Engineer: A tryptophan sits among the beta strands of this site on the DUF6318 domain-containing protein from Cellulomonas flavigena, facing an 86-residue minibinder.

Target: MSSSTAEGAAATAEFFMTDLYPHIYRTGDLTEWDVLSSPDCTFCNNMRSKITEMLAAEERVEAGAMSASNTATTEQREGTWYLVSTRLSQEDSTRIDSSGTPVSTTPGGTVDALIALSWDGGWHVDEVELTPAGA

Starting binder: QSAAFRRKLIRVIMLIWRFMRRHNFFNEEEWKKFQKMARRIAEADEDELEDVVEEIFEELGPELEGHVSKEDRDELIRELWEVVDQ

Modelled complex:
């Protein structure tokens, strides 16, 4: 039986940001990203554009593991939409061209995220807002 | 609640969240206040949204005093009303 819960929203938000986000950069495979992404999600669409550009350049990203901490969830409407806040930490990552040559390195960092999710028989990411991690 | 209106509510909530994070209003008590405000916004109908936003500013005013410049507060107000009036 499928039902929405605050725990399900948190798990989906963490999966989206800690599993799928590095995965699309590593592989160029948007299949699962696109299942979860709502059409109106600006963050989701911007990432799709970045991956499309990466694929056109025949590049990929290695490393850049993402982890989440301090995850908290609020139900906005019972069973239908949620806000998940979390702190995301990413390791250094390296962009690689088609010859296997590193073309750039991005230092890791930490950001705070707020993720809006809705449930309609499946989870959807409606928006992601990121800010630099502060105090 | 239409998808377009829900998107408007999400934008309002995210503007407030970003503002609070930028000004370091994000300890555990401040997070709980944000959750309450976000829930009030999420429950608003199209007819109620303006009043809810006004109530939130009245409640936030004392907490912002001495912590945020008038310019930054007025900019948040402008951004929120642009979204609400869409």
């Amino acid at each position: 039986m499928s039902s929405s819960t605050a725990e399900g929203a948190a798990a989906t938000a963490e999966f989206f940001m800690t599993d799928l986000y590095p995965h699309i950069y590593r592989t160029g495979d948007l299949t699962e990203w696109d299942v979860l992404s709502s059409p109106d999600c600006t963050f989701c669409n911007n990432m799709r554009s970045k991956i499309t550009e990466m694929l056109a350049a025949e590049e990929r990203v290695e490393a850049g593991a993402m982890s989440a901490s301090n995850t908290a969830t609020t139900e906005q409407r019972e069973g239908t939409w949620y806000l998940v806040s979390t702190r995301l930490s990413q390791e250094d990552s390296t962009r690689i061209d088609s010859s296997g040559t590193p073309v750039s390195t991005t230092p890791g960092g930490t950001v705070d995220a707020l993720i809006a999710l809705s449930w309609d028989g499946g989870w959807h990411v409606d928006e992601v807002e990121l800010t630099p991690a502060g105090a | 609640q239409s998808a377009a209106f829900r998107r408007k509510l999400i934008r309002v909530i995210m503007l407030i969240w970003r503002f609070m994070r930028r000004h370091n209003f994000f300890n555990e008590e401040e997070w709980k206040k944000f959750q309450k405000m976000a829930r009030r916004i999420a429950e608003a109908d199209e007819d109620e949204l303006e009043d809810v936003v006004e109530e939130i500013f009245e409640e936030l005013g004392p907490e912002l005093e001495g912590h945020v410049s008038k310019e930054d507060r007025d900019e948040l107000i402008r951004e929120l009303w642009e979204v609400v009036d869409q």

Analyst: That is target W81. The binder lays its first two helices across those strands and reaches a target loop at D40. All structures and binding effects here are computed estimates that only experiments could confirm. Edits are always to the binder, and each mutant is compared with the parent sequence, the best design so far.

Engineer: What do M14L, W31F, R39W and A44M do together?

Analyst: They are predicted to be severely damaging, leaving no reliable pose. In the parent sequence, M14 on helix 1 lies across target L114 to A116 and E127 to E129. Branched leucine may fit there less well than flexible methionine, but the other edits could equally be responsible.

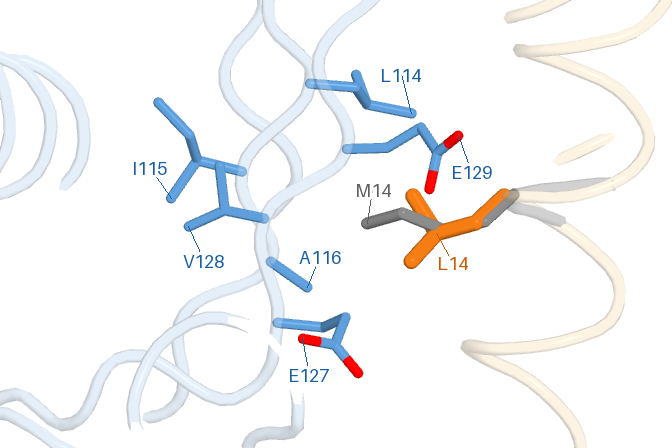
M14L, with the old side chain gray, the new one orange, and target residues including L114, A116 and V128 blue. These views use one predicted model apiece and draw its polar contacts as dashes; the text follows the consensus of the predictions, so the two can differ.

Engineer: And R6Q, M14K, R18Y and F34M?

Analyst: This mutant is predicted to destabilize the complex greatly, and its placement is uncertain. Lysine puts a charge in M14's packed position, while tyrosine cannot reproduce R18's salt bridge to target E129. Either could be costly.

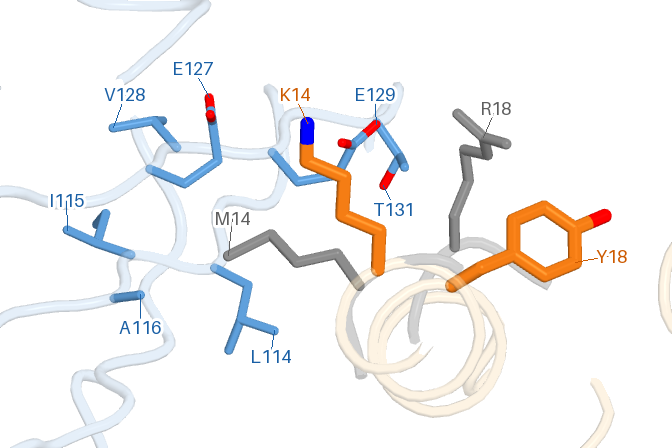
M14K and R18Y laid onto the parent's pose, near target L114, V128 and E129.

Engineer: What about Q1W, W17L, R18K and A42W?

Analyst: The set is predicted to be highly damaging, with no dependable binding mode. Leucine probably cannot cover target D112 to L114, E129 and T131 as W17 does on helix 1. Tryptophan may also crowd the spot where A42, on helix 2, meets target Q76 and W81.

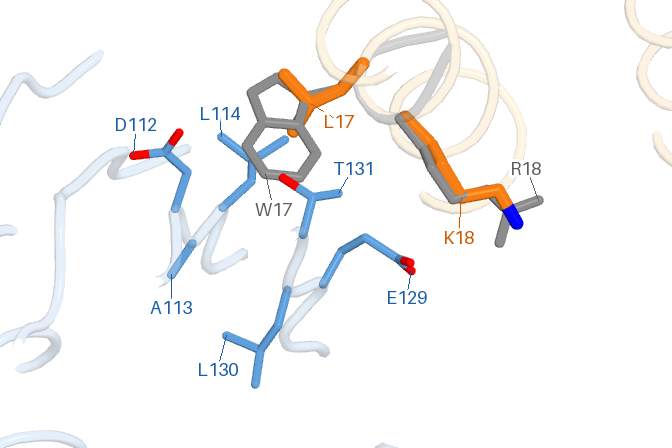
W17L and R18K laid onto the parent's pose, near target L114, E129 and T131.

Engineer: How do W17F, F34G, A42P and E43Y fare?

Analyst: They are predicted to destabilize the complex sharply, and no clear pose emerges. Glycine removes the ring that F34 rests on target L114, and both glycine and proline tend to disrupt helices. Helix 2 may suffer as well as the interface.

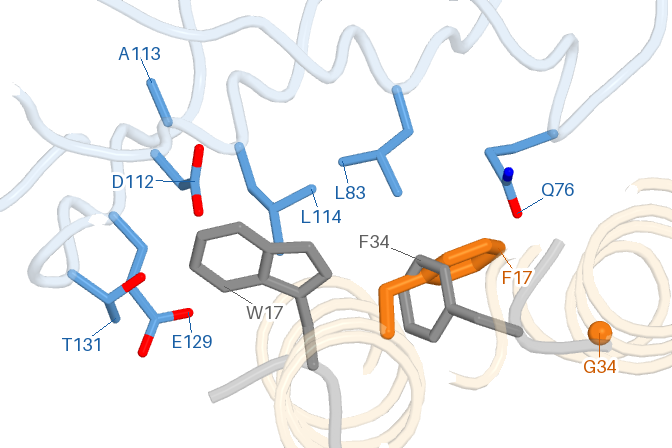
W17F and F34G near target L83, L114 and E129.

Engineer: Take W31Y alone, on helix 2.

Analyst: It is predicted to be very damaging. W31 packs against target S85; tyrosine keeps that contact, adds a hydrogen bond to it and touches target A72. Those contacts do not explain the loss, though the larger indole may fill the space better.

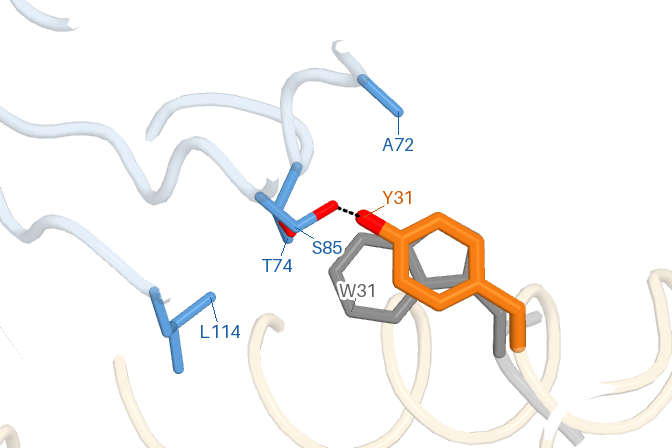
W31Y beside target A72 and S85.

Engineer: What follows from I10N, W17Y, F34Y and E43L?

Analyst: The combination is predicted to destabilize the complex greatly, and the binder sits differently. I10 covers target W81, A116 and D126, whereas polar asparagine retains only W81. Y17 hydrogen-bonds to target T74 and packs on L83 and L114, while Y34 has no lasting target contact. The new bond apparently cannot compensate for the lost packing.

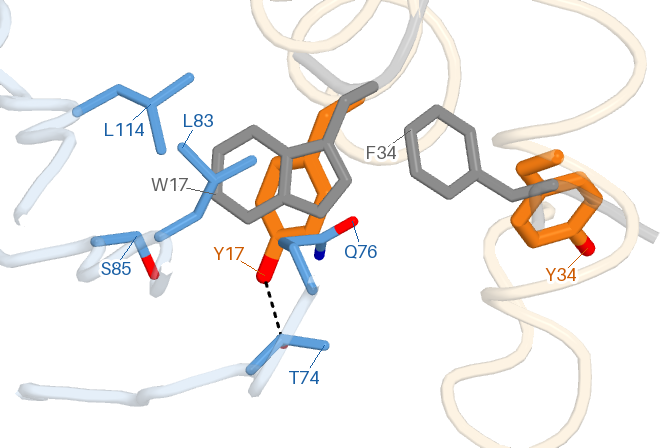
W17Y and F34Y near target T74, L83 and L114, with the old binder laid onto the new pose.

Engineer: Suppose the edits are R6T, M14Y, R18E and A42Q.

Analyst: That is predicted to be severely damaging, without a trustworthy pose. R18E would set a negative charge against target E129, replacing attraction with repulsion. Added bulk at binder positions 14 and 42 may contribute.

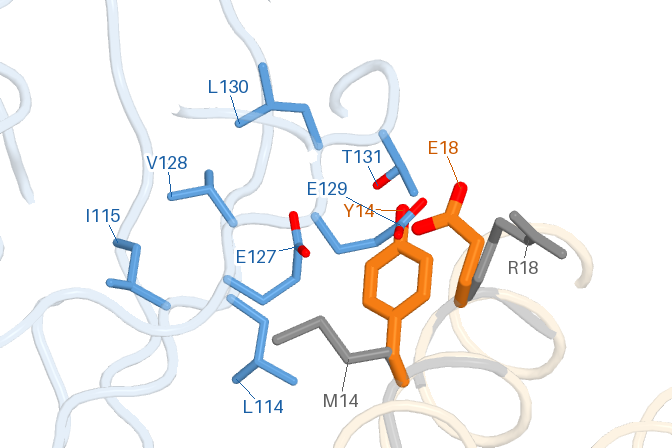
M14Y and R18E laid onto the parent's pose, near target L114, V128 and E129.

Engineer: And R6E, R18K, R21S and A42V?

Analyst: These are predicted to destabilize the complex strongly. E6 pairs with target R77 where R6 packed on W81, and K18 keeps the E129 salt bridge. However, S21 loses R21's bridge to target D112, and V42 lacks alanine's contacts. Binder W31 and Q35 also leave target S85 and T74, suggesting that helix 2 is dislodged.

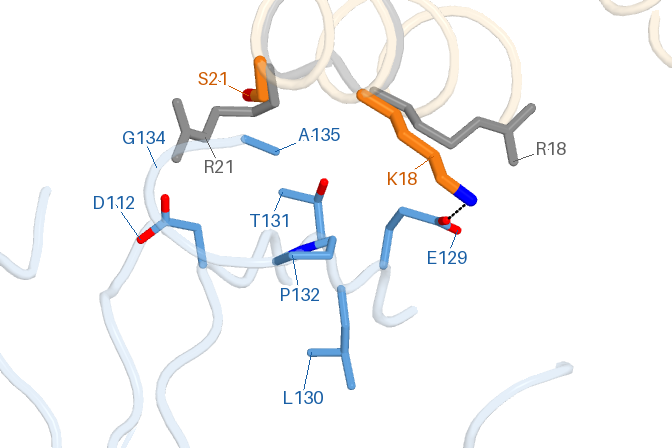
R21S and R18K near target D112, E129 and T131.

Engineer: What happens with A3K, R39G, A42G and E43Q?

Analyst: They are predicted to be tolerated, with essentially no change, so the parent sequence stays. The glycines only graze the target, giving up R39's hydrogen bonds to target E75 and Q76 and A42's packing. K3 makes no lasting contact. Meanwhile Q43's backbone bonds to target R77, and binder Q1 and L9 engage W81, perhaps offsetting the losses.

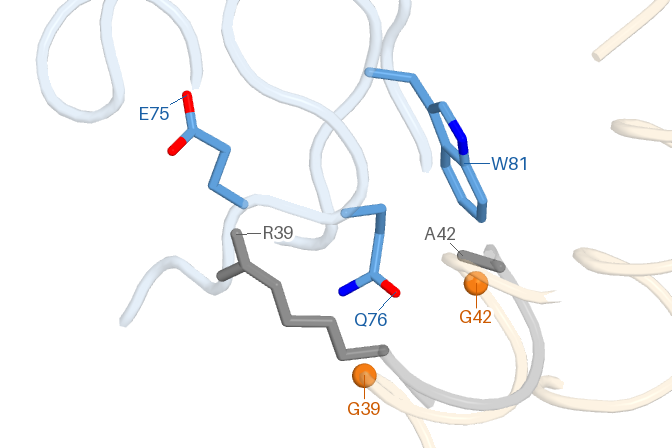
A42G and R39G beside target E75, Q76 and W81.

Engineer: Consider R7L, R21N, A38D and E43D.

Analyst: This mutant is predicted to be highly damaging, and its pose is unresolved. Asparagine cannot form R21's salt bridge with target D112, while aspartate at binder position 38 would bring a charge near hydrophobic target L83. Neither effect is isolated.

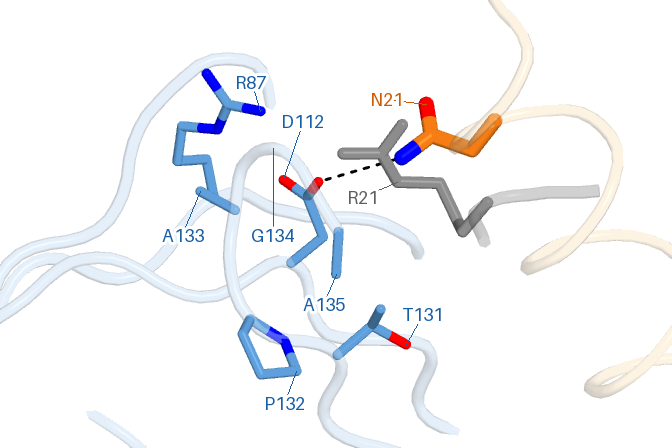
R21N near target R87, D112 and T131.

Engineer: What of I10K, M14L, R21E and A38V?

Analyst: They are predicted to destabilize the complex heavily, leaving no credible placement. Lysine puts charge into I10's contact with target W81 and A116. Glutamate at binder position 21 might suit nearby target R87, but would repel D112.

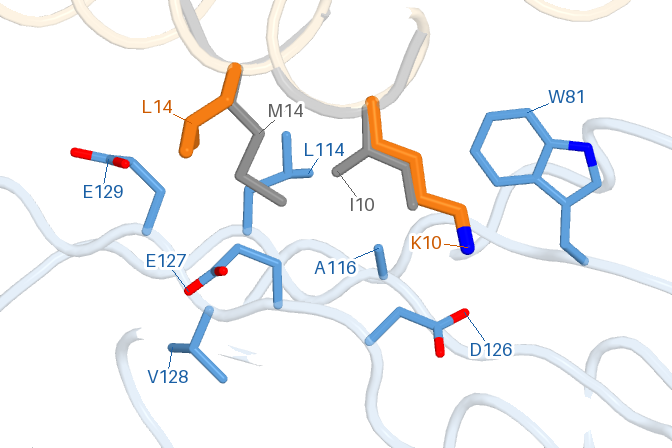
M14L and I10K laid onto the parent's pose, near target W81, L114 and A116.

Engineer: How does A38S do by itself, on helix 2?

Analyst: It is predicted to be advantageous and enters the parent sequence. Alanine only brushes target Q76 and L83, whereas serine hydrogen-bonds to Q76 through both side chain and backbone. Binder I13 gains packing on target L83, and R39 on T74. A hydroxyl seems to supply a polar partner with little extra bulk.

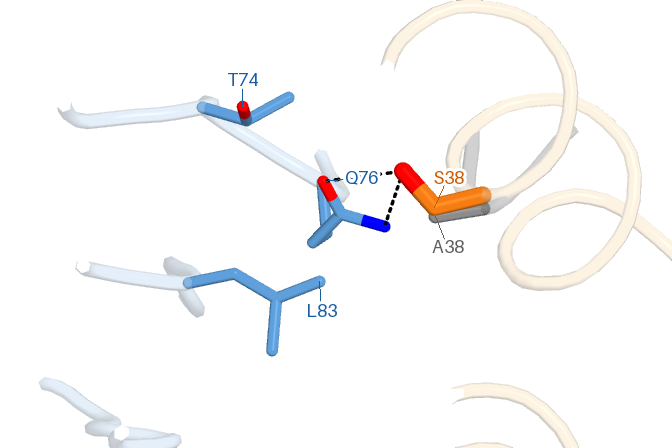
A38S beside target T74, Q76 and L83.

Engineer: On that background, what do R6M, M14L, R18Q and A42L do?

Analyst: They are predicted to be very damaging, with no reliable pose. Neutral glutamine forfeits R18's salt bridge to target E129, and leucine may crowd A42's place against target W81. M14L again comes with other edits, so its own cost is unknown.

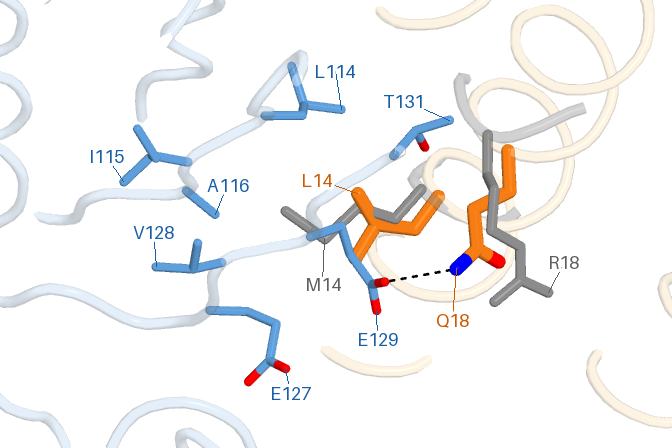
M14L and R18Q near target L114, V128 and E129.

Engineer: And W17F alone?

Analyst: It is predicted to destabilize the complex greatly. Tryptophan spans target D112, A113, L114, E129 and T131, but phenylalanine holds only L114. Binder M14 also loses target V128. An aromatic ring alone seems insufficient; the indole's breadth probably lets it reach across neighboring strands.

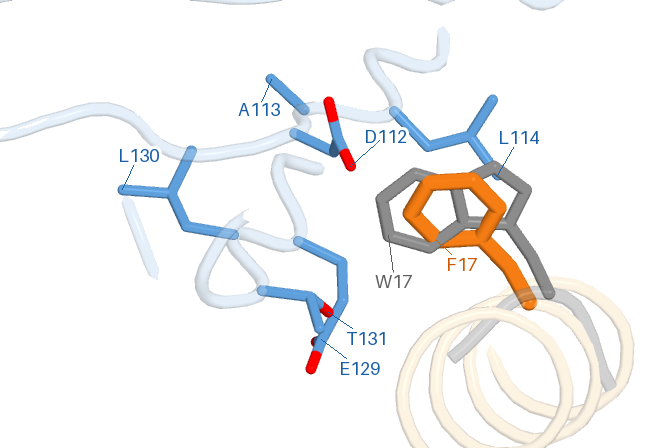
W17F among target D112, L114, E129 and T131.

Engineer: What about Q1W, R7L, M14F and Q35E?

Analyst: Together they are predicted to be severely damaging. W1 adds packing on target W81, and F14 keeps methionine's contacts while adding target A116. But L7 loses the salt bridge to target D40, E35 loses the hydrogen bond to T74, and S38's backbone bond to Q76 disappears. The extra packing may not repay those polar losses.

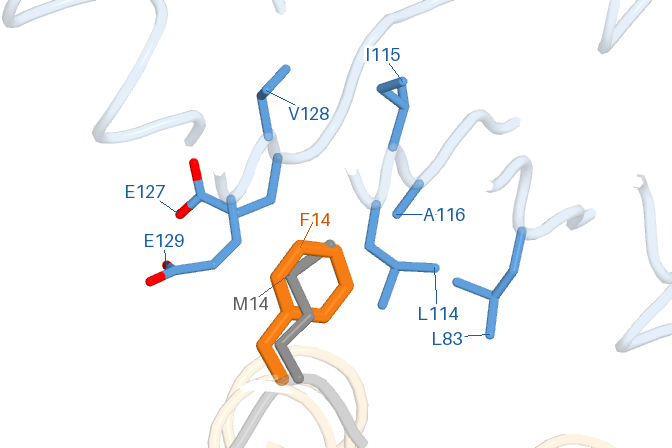
M14F among target L114, A116 and V128.

Engineer: How do R7N, R22L, F26M and E43Q compare?

Analyst: They are predicted to stabilize the complex, and all join the parent sequence. On helix 1, N7 replaces the salt bridge to target D40 with a hydrogen bond, and L22 packs on target T131, which arginine only skimmed. Q43, ending helix 2, bonds to the target Q76 backbone, and binder R18 gains a bond to the L130 backbone. Loop residue M26, like F26, stays off the target. Better contact at the edges may explain the gain, but no single edit can take credit.

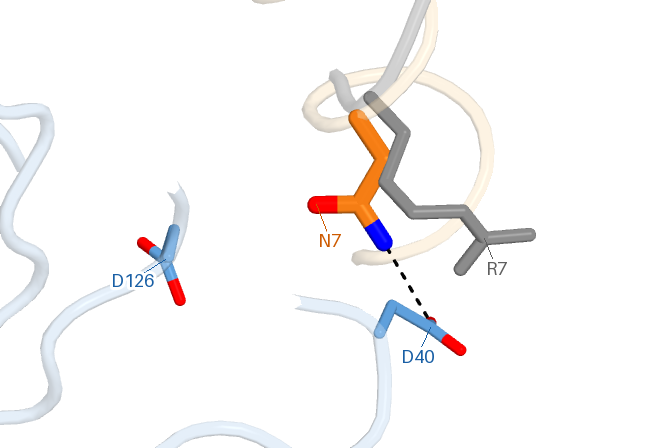
R7N near target D40 and D126.

Engineer: From there, what do L22Y, Q35M, S38V and A42R give?

Analyst: They are predicted to destabilize the complex sharply, and the pose becomes uncertain. Methionine and valine lack the polar groups that Q35 and S38 offer target T74 and Q76. Arginine also brings bulk and positive charge close to target R77, another plausible cost.

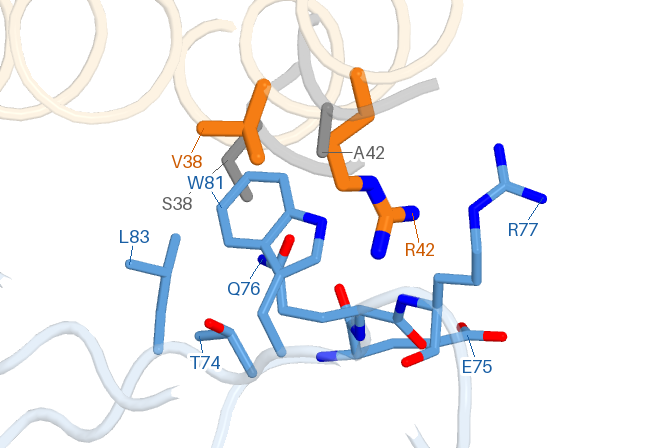
A42R and S38V near target Q76, R77 and W81.

Engineer: And Q35F by itself?

Analyst: It is predicted to be highly damaging. Phenylalanine still packs on target T74 but cannot form glutamine's hydrogen bond. On helix 1, I10, M14 and R18 lose contacts with target E127, I115 and L130 respectively. The amide may help set the whole binder's position.

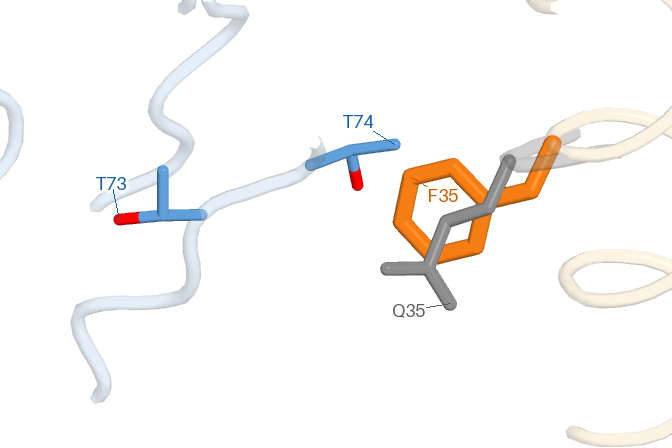
Q35F beside target T73 and T74.

Engineer: What does W17F do in the current parent sequence?

Analyst: It is predicted to be plainly damaging, though by a smaller margin than before. Phenylalanine keeps target L114 and E129 but loses D112, A113 and T131, and binder R18 loses L130 and T131. Again, the smaller ring appears to cover too little.

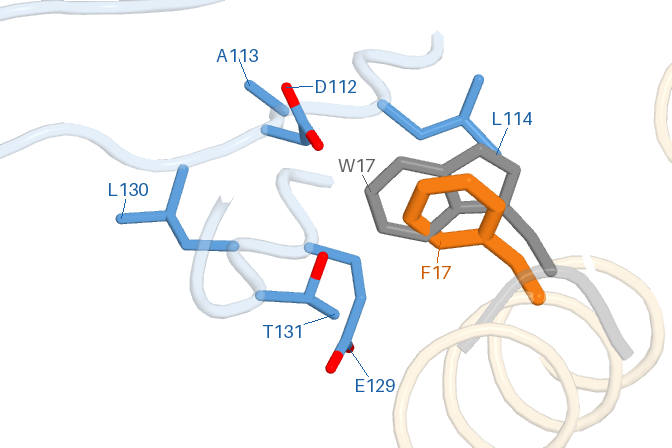
W17F near target A113, L114, E129 and T131.

Engineer: Which design comes out best overall?

Analyst: The one carrying R7N, R22L, F26M, A38S and E43Q. It is predicted to be far better than the start, with a confidently modelled interface.

Final binder: QSAAFRNKLIRVIMLIWRFMRLHNFMNEEEWKKFQKMSRRIAQADEDELEDVVEEIFEELGPELEGHVSKEDRDELIRELWEVVDQ

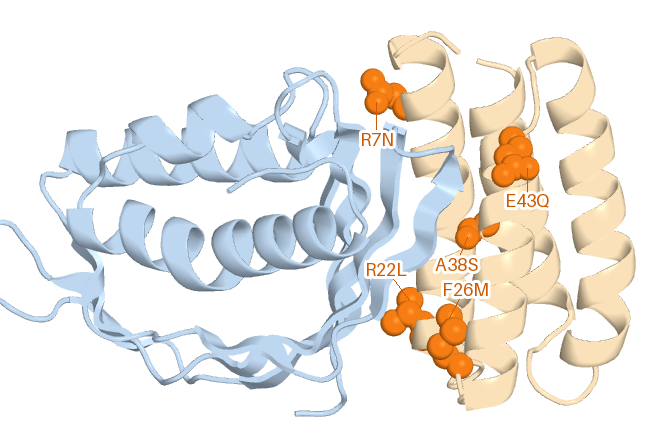
The whole final complex, with the target pale blue, the binder pale orange and the side chains that differ from the start as orange spheres.

Engineer: So what does this target want from a binder?

Analyst: The predictions favor a hydrophobic stripe on helix 1: I10 against target W81 and A116, M14 over L114 and V128, and W17 spanning L114 to T131. Beside it, positive R18 and R21 meet target E129 and D112. Only the tryptophan's role there is isolated by single edits.

On helix 2, they favor tryptophan at 31 against target S85, glutamine at 35 bonding to T74, and serine at 38 bonding to Q76. F34 rests on target L114, and position 42 seems best kept small. At the edges, N7, L22 and Q43 are favored as part of a group.

The predictions argue against shrinking W17 or W31 and against replacing Q35's amide with a nonpolar ring. With less certainty, they also disfavor charge in the hydrophobic stripe, acidic residues at 18 or 21, and bulk at 42.